The target was a DUF1398 domain-containing protein from Gammaproteobacteria.

Target sequence: MIDINLLKECLNKKVSFPERIRNLSKIGIERYYVDLMKLEITYYSQDGESYVERMPIENLPALANDFNQAKVIEAIRAAQKGEIDYPAFLRNIIAAGTVSYTVYLDGEQVIYVGRKGESHTEKFHF

Starting nanobody, numbered sequentially along the chain: QVQLVESGGGLVQTGDSLRLSCAASGRTDIIRIMGWFRQAPGKERELVAAIDVKSDDTYYADFAKGRFTISRDNAKNMLYLRMSSLKPEDTAVYYCAAFVTYRLGRRVVLSIYWGQGTQVTVSS

The predicted pose of the binder on its target:
Amino acid sequence: MIDINLLKECLNKKVSFPERIRNLSKIGIERYYVDLMKLEITYYSQDGESYVERMPIENLPALANDFNQAKVIEAIRAAQKGEIDYPAFLRNIIAAGTVSYTVYLDGEQVIYVGRKGESHTEKFHF
Amino acid sequence: QVQLVESGGGLVQTGDSLRLSCAASGRTDIIRIMGWFRQAPGKERELVAAIDVKSDDTYYADFAKGRFTISRDNAKNMLYLRMSSLKPEDTAVYYCAAFVTYRLGRRVVLSIYWGQGTQVTVSS
């Protein structure tokens, strides 16, 4: 049932990040991993299963060699303020050297990772 | 693994009705949700309506409620969108979509298949 509920979540992408987190938690997702190199999102359930979907995004910028934490933070703040949409956010963090990020629903944080294991942690509480 | 072919688009006048059709073929057994999306020039693709193939529960975007009706013919693997009271802002390419799942051990793959799209143009 988690699979059908994830598909239903994909139907309306206009929900806020807090609402998305609440919805995913209700269906039993504990964390999800966004691989910006493979362009995949993997959801992990509390039951130990994984659910993978492809990201339908195009026209991505080149990945920077170095992880620019300041630029990653800048993109996060712009997205939080509604100044950029999700596709623009993804483009900005890739251009800043981000290769992946993980949203921990139970842990209430997001960890952004660069190609040399650099990281930036954003905590959230809703 | 799933092929979708839309038809029924065209040029119509404000206030007209139009029915879009979508033929599904291939691995139709893995389809969980079918839907219609639209994309106007310079805009993001947006949901119009969707239907759960098992329960027949339907979902509509706010702009579509009361004007559009999604339906299926299971025997023919057909999806329909009846659009009424059409307005110029409904002008877009309309896409049929099939949301599928299949299991590979402990991993479930979620996938979306798209048709080629059919143009709907509503003149004032």

All structures and effects on binding described here were computed, not measured.

Round 1 tested Ile33→Trp in the nanobody's CDR1, where the isoleucine lay against the target's helical residues Ile4, Leu7, Lys8 and Leu11. The mutation was predicted to diminish binding greatly, and no reliable complex emerged. The indole was probably too bulky for this snug site.

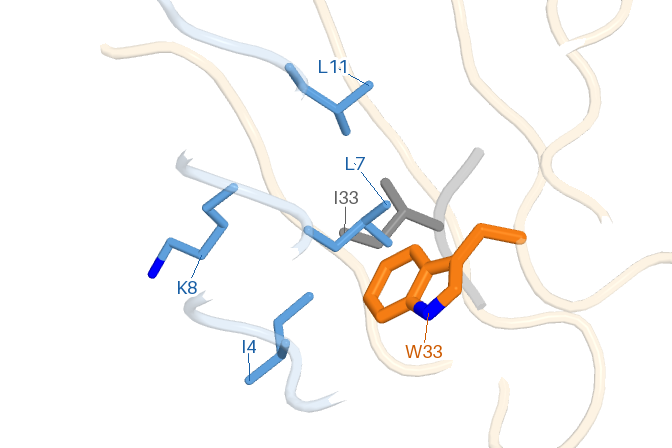
Ile33→Trp beside target Ile4, Leu7, Lys8 and Leu11, with the old side chain gray, the new one orange and target residues blue. Only one of the repeated predictions is pictured each time, with dashes for its possible hydrogen bonds; the text goes by what most predictions agree on, which may be fewer bonds.

Round 2 paired Arg32→Thr in CDR1 with Leu110→Ile in CDR3. Arg32 formed a salt bridge with target Asp3 and rested on Ile4 and Leu7. Leu110 touched target Asp3, Leu6, Leu7, Val52 and Glu53, and shared backbone hydrogen bonding with Val52. The result was a large predicted loss, with no dependable pose. Either the missing charge or the altered branching could have been responsible.

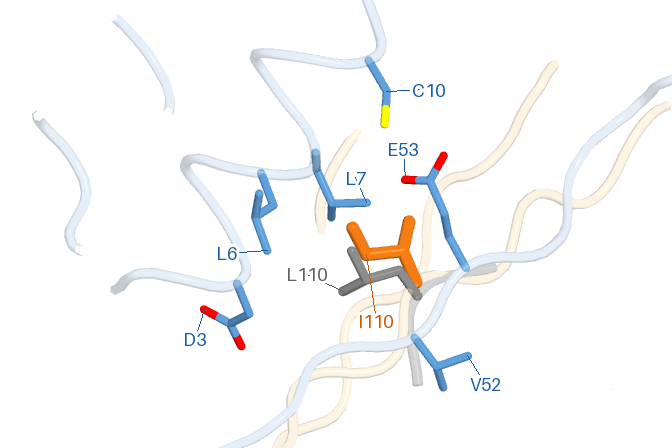
Leu110→Ile, overlaid on the earlier pose, with target Asp3, Leu6, Leu7, Val52 and Glu53.

Round 3 combined Arg32→Lys, Asp52→Ser and Val108→Leu. Besides Arg32, this involved CDR2's Asp52, which paired with target Lys8, and CDR3's Val108, which lay on target Tyr51 and hydrogen-bonded through its backbone to Ser50 and Val52. The set was predicted to be severely damaging, leaving the placement uncertain. Serine could not have kept the Lys8 salt bridge, though its share of the loss was unknown.

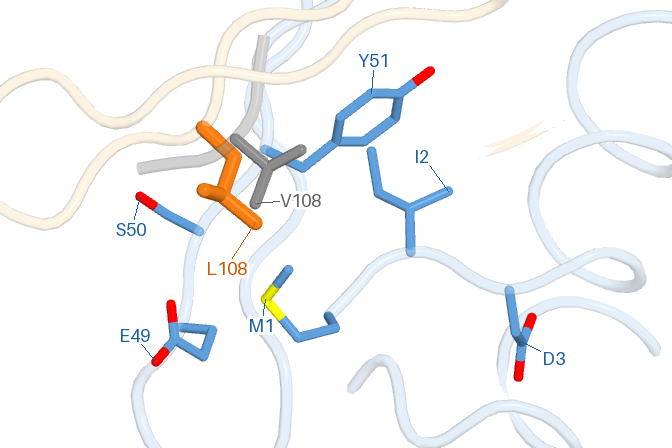
Val108→Leu near target Glu49, Ser50 and Tyr51.

Round 4 introduced Asp57→Trp at a CDR2 position with no consistent target contact. This was predicted to boost binding, and the variant became the baseline. The tryptophan settled against target Lys8 and Leu11, while the nanobody's Ala50 lost contact with Leu11. The broad ring probably helped by covering the leucine and the aliphatic stem of the lysine.

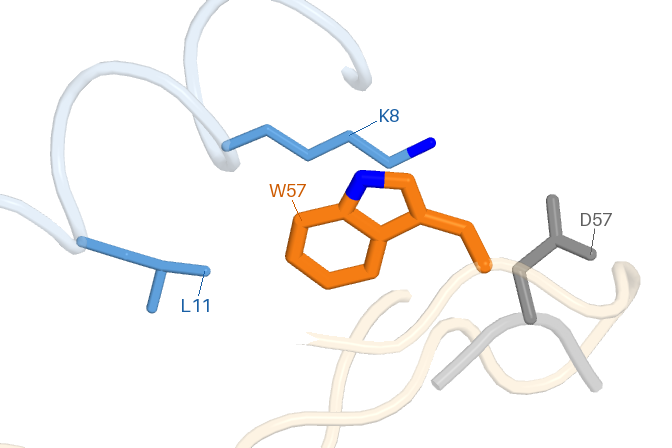
Asp57→Trp with target Lys8 and Leu11.

Round 5 altered CDR3 with Val100→Tyr, Arg106→His and Arg107→Leu. In the baseline, Val100 grazed target Leu7, Arg106 brushed Gly48, Glu49 and Ser50, and Arg107 leaned on Val52. The modelled interaction got much weaker, and no convincing pose remained. Those modest contacts did not explain so large a loss.

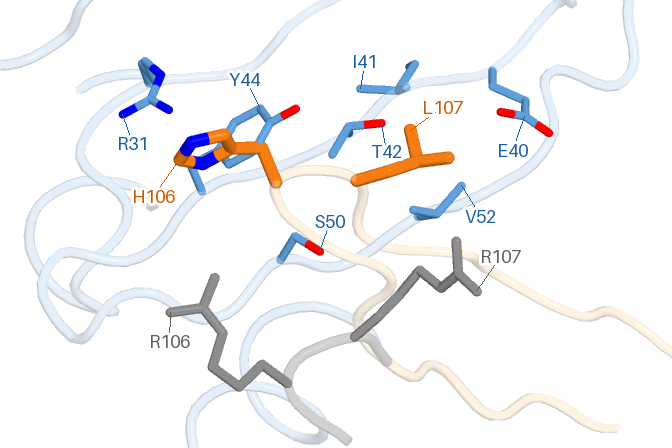
Arg106→His and Arg107→Leu, overlaid on the earlier pose, near target Thr42, Tyr44, Ser50 and Val52.

Round 6 tried Val100→Leu, Arg107→Thr and Val108→Ile, at the positions beside target Leu7, Val52 and Tyr51, respectively. Together they were predicted to be advantageous, and all three were carried forward. Thr107 hydrogen-bonded to target Ser50 and lay against Tyr51 and Val52, and Arg106 gained a backbone hydrogen bond to Ser50. Ile108 kept the valine's contacts, and Leu100 still only skimmed Leu7. Threonine and isoleucine both favor extended backbones, so they may have steadied CDR3 along the target strand, although neither was tested alone.

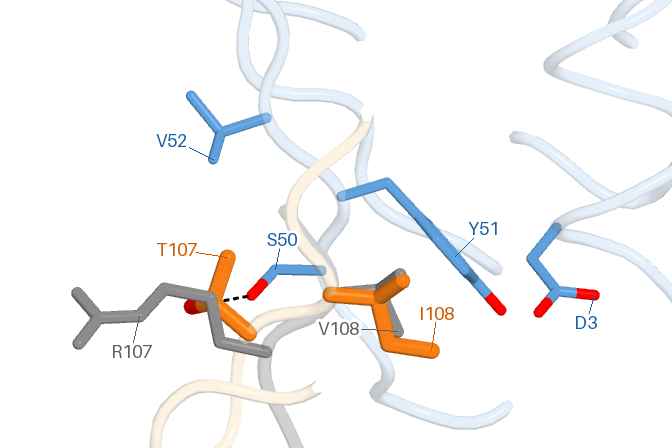
Val108→Ile and Arg107→Thr along target Ser50, Tyr51 and Val52.

Round 7 brought together Arg32→Tyr, Asp52→Arg and Thr107→Arg, replacing the partners of target Asp3, Lys8 and Ser50. The combination was predicted to be highly deleterious and could not be placed with confidence. It removed two salt bridges and put a positive charge near target Lys8, making electrostatics a plausible cause.

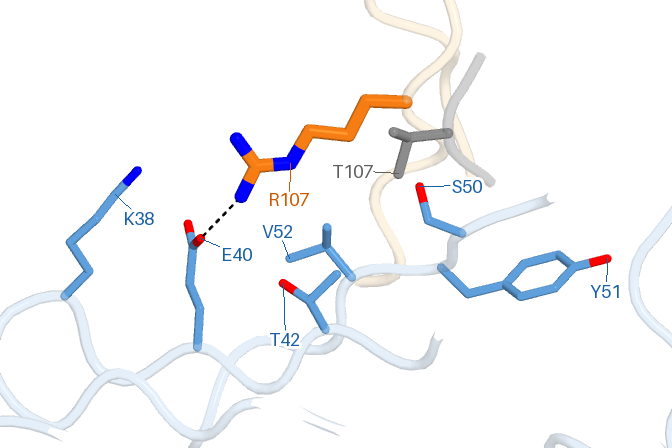
Thr107→Arg near target Lys38, Glu40, Ser50 and Val52.

Round 8 tested Val109→Gln in CDR3, where the valine rested on target Val52. The mutation was predicted to be neutral, so the baseline stood. Glutamine made only glancing contact with Val52, while the nanobody's Thr101 gained packing against target Asp3, and Leu110 against Tyr51 and Val52. The valine's contact seemed dispensable, or was offset by these neighbors.

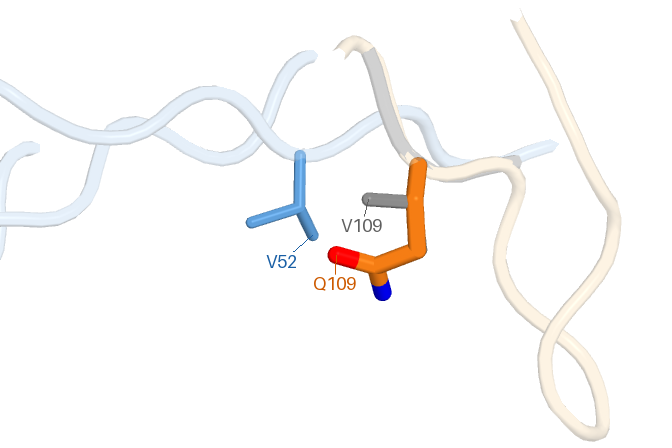
Val109→Gln next to target Val52.

In round 9, Arg103→Pro replaced the CDR3 residue that formed a salt bridge with target Glu49. A steep predicted loss followed, with no trustworthy complex. Proline both removes the charge and restricts the backbone, and either effect could have unsettled the loop.

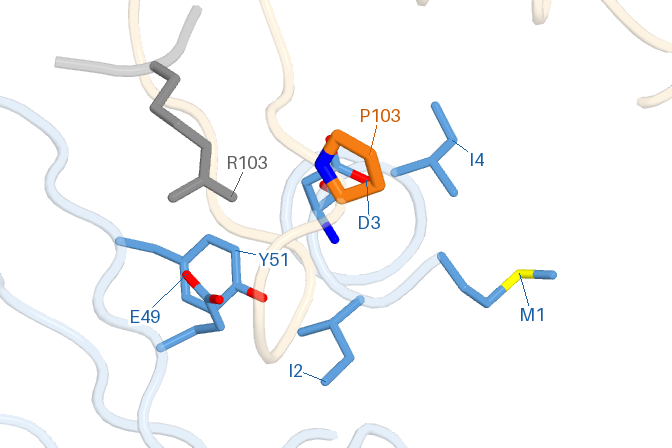
Arg103→Pro, overlaid on the earlier pose, near target Asp3, Glu49 and Tyr51.

Round 10 made Thr107→Phe, exchanging the side chain that hydrogen-bonded to target Ser50 and touched Tyr51 and Val52. This was predicted to diminish binding sharply, and the pose became unreliable. Since a flexible arginine had fitted here earlier, the likelier problem was the rigid ring rather than size alone.

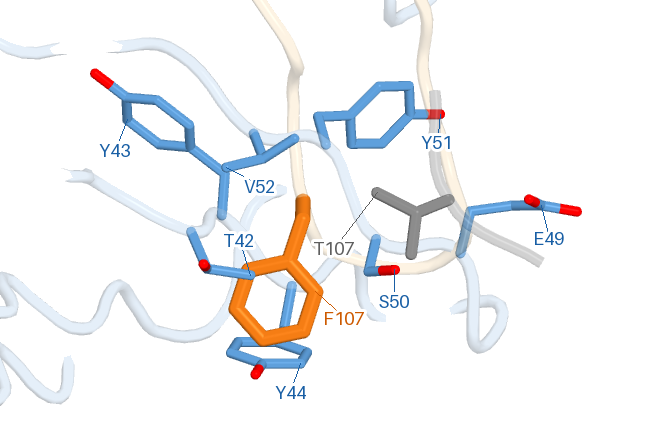
Thr107→Phe, overlaid on the earlier pose, near target Tyr44, Ser50, Tyr51 and Val52.

Round 11 examined Arg32→Gly, removing the side chain that paired with target Asp3 and covered Ile4 and Leu7. The modelled interaction got weaker. Glycine retained only a faint contact with Ile4, and new packing of the nanobody's Asp52 on target Lys8 did not compensate. Arginine probably contributed through both its charged tip and its aliphatic stem.

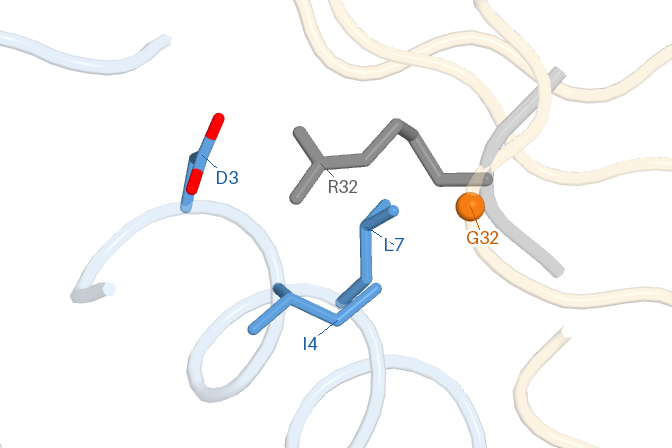
Arg32→Gly with target Asp3, Ile4 and Leu7.

Round 12 coupled Thr107→Ser with Ile112→Ala in CDR3. The threonine engaged target Ser50, Tyr51 and Val52, whereas Ile112 had no persistent target contact. The pair gave a predicted gain and joined the baseline. Ser107 kept the Ser50 hydrogen bond but shed the packing, and Val109 lost contact with target Val52. Elsewhere, Thr101 gained a hydrogen bond to target Asp3, framework Leu47 reached Asn12, and Asp52 packed against Lys8. The smaller side chains may have let the nanobody seat better on the helix, but their effects could not be separated.

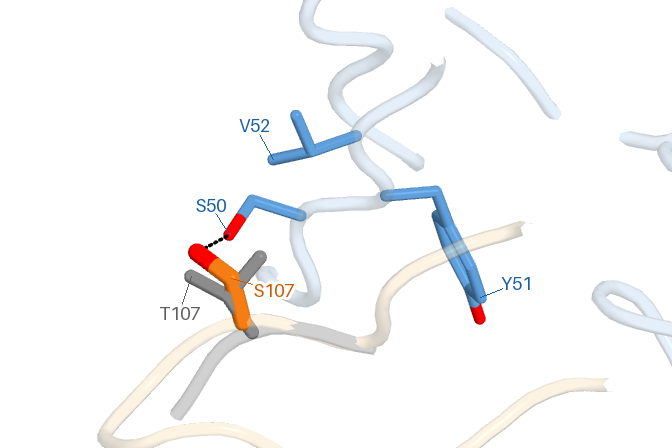
Thr107→Ser beside target Ser50, Tyr51 and Val52.

Round 13 tried Ile33→Met at the position that met target Ile4, Leu7, Lys8 and Leu11. It was predicted to be damaging. Methionine kept the other contacts but missed Leu7. The nanobody's Asp52 traded its packing on target Lys8 for Ile4, and Leu47 lost Asn12. Isoleucine's compact, branched shape apparently matched the helix better than a flexible chain did.

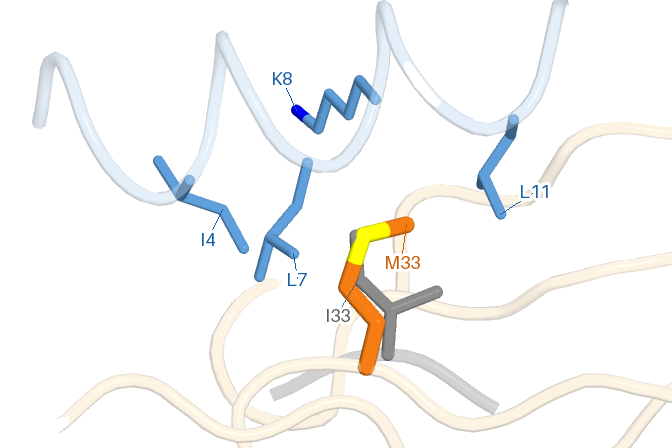
Ile33→Met against target Ile4, Leu7, Lys8 and Leu11.

Round 14 combined Ile33→Val, Asp52→Glu and Phe99→Ile. Ile33 spanned the target helix, Asp52 paired with Lys8, and CDR3's Phe99 covered Leu7 and Leu11. The set was predicted to be strongly deleterious. Ile99 still touched both leucines, but Val33 reached only Ile4 and Leu7, and Glu52 found no steady partner. The salt bridges from Arg32 to target Asp3 and from framework Glu46 to target Lys14 also vanished, despite new contacts from the nanobody's Phe37, Tyr59 and Thr101. These conservative mutations together seemed to spoil a fit that depended on side-chain length and shape.

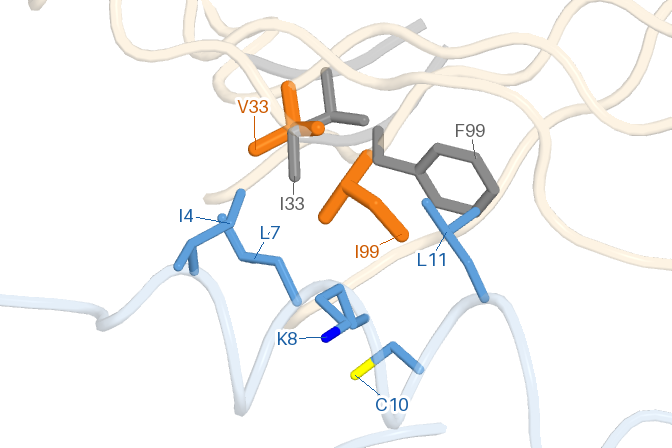
Ile33→Val and Phe99→Ile with target Ile4, Leu7, Lys8 and Leu11.

Round 15 tested Ser107→Met, replacing the hydroxyl bonded to target Ser50. The mutation was predicted to be tolerated, with no clear change, and serine was retained. Methionine lay against target Val52, and Val109 regained its own contact there. Hydrophobic packing could apparently stand in for the hydrogen bond.

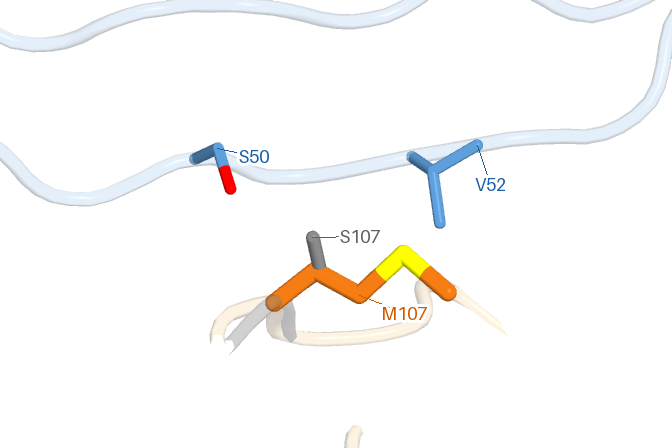
Ser107→Met with target Ser50 and Val52.

Round 16 paired Arg106→Thr with Ile108→Phe. Arg106 made a backbone hydrogen bond to target Ser50, while Ile108 paired with the backbone of Ser50 and Val52 and rested on Tyr51. The outcome was a predicted loss. Phe108 preserved the isoleucine's contacts, but Thr106 merely brushed Glu49 and Ser50. The missing hydrogen bond may have mattered, though a poorer fit of the ring could not be excluded.

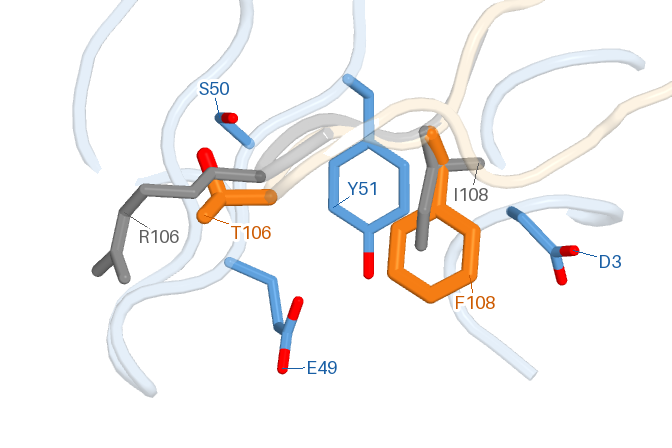
Ile108→Phe and Arg106→Thr near target Glu49, Ser50 and Tyr51.

Round 17 made Trp57→Tyr and Phe99→Met, changing the rings that lay on target Lys8 and Leu11, and on Leu7 and Leu11, respectively. The modelled interaction got far weaker, and the nanobody shifted. Met99 kept both leucines and added target Cys10, but Tyr57 made no lasting contact. Arg32 lost target Asp3 and Ile4, and Ile33 lost Leu11, while Phe37, Tyr59 and Thr101 picked up contacts. The original rings probably helped hold the nanobody in register, though their roles were not isolated.

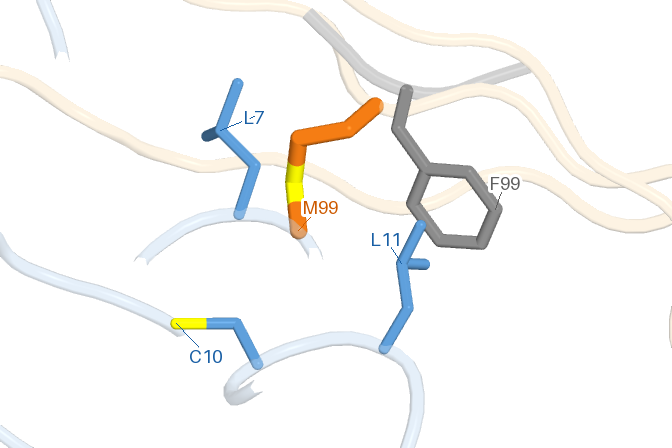
Phe99→Met with target Leu7, Cys10 and Leu11.

The best design was the baseline from round 12, carrying Asp57→Trp, Val100→Leu, Arg107→Ser, Val108→Ile and Ile112→Ala. Its interface was modelled with confidence, and it was predicted to bind far better than the starting nanobody.

Final sequence: QVQLVESGGGLVQTGDSLRLSCAASGRTDIIRIMGWFRQAPGKERELVAAIDVKSDWTYYADFAKGRFTISRDNAKNMLYLRMSSLKPEDTAVYYCAAFLTYRLGRSIVLSAYWGQGTQVTVSS

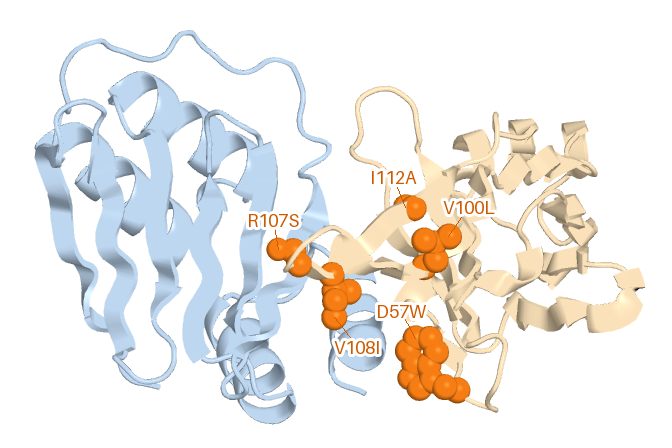
The final complex, with the target pale blue, the nanobody pale orange and side chains that differ from the start as orange spheres.

Overall, the predictions favored a binder that gripped both a helix and a strand of this target. On the helix, target Ile4, Leu7, Lys8 and Leu11 were best covered by a branched isoleucine at nanobody position 33 and a broad tryptophan at 57, supported by Phe99. Complementary charges surrounded this patch, with nanobody Arg32 meeting target Asp3, Asp52 meeting Lys8, Glu46 meeting Lys14, and Arg103 meeting Glu49. Along the strand, the favored CDR3 paired its backbone with target Ser50 and Val52, with aliphatic Ile108 on Tyr51 and Leu110 reaching across to Leu6 and Leu7. There was more latitude at nanobody position 107, which accepted a small hydroxyl or a flexible methionine, and at 109, which accepted glutamine. The predictions argued against tryptophan or methionine at 33, phenylalanine at 107, proline at 103, and giving up the charged residues that faced target Asp3 and Lys8.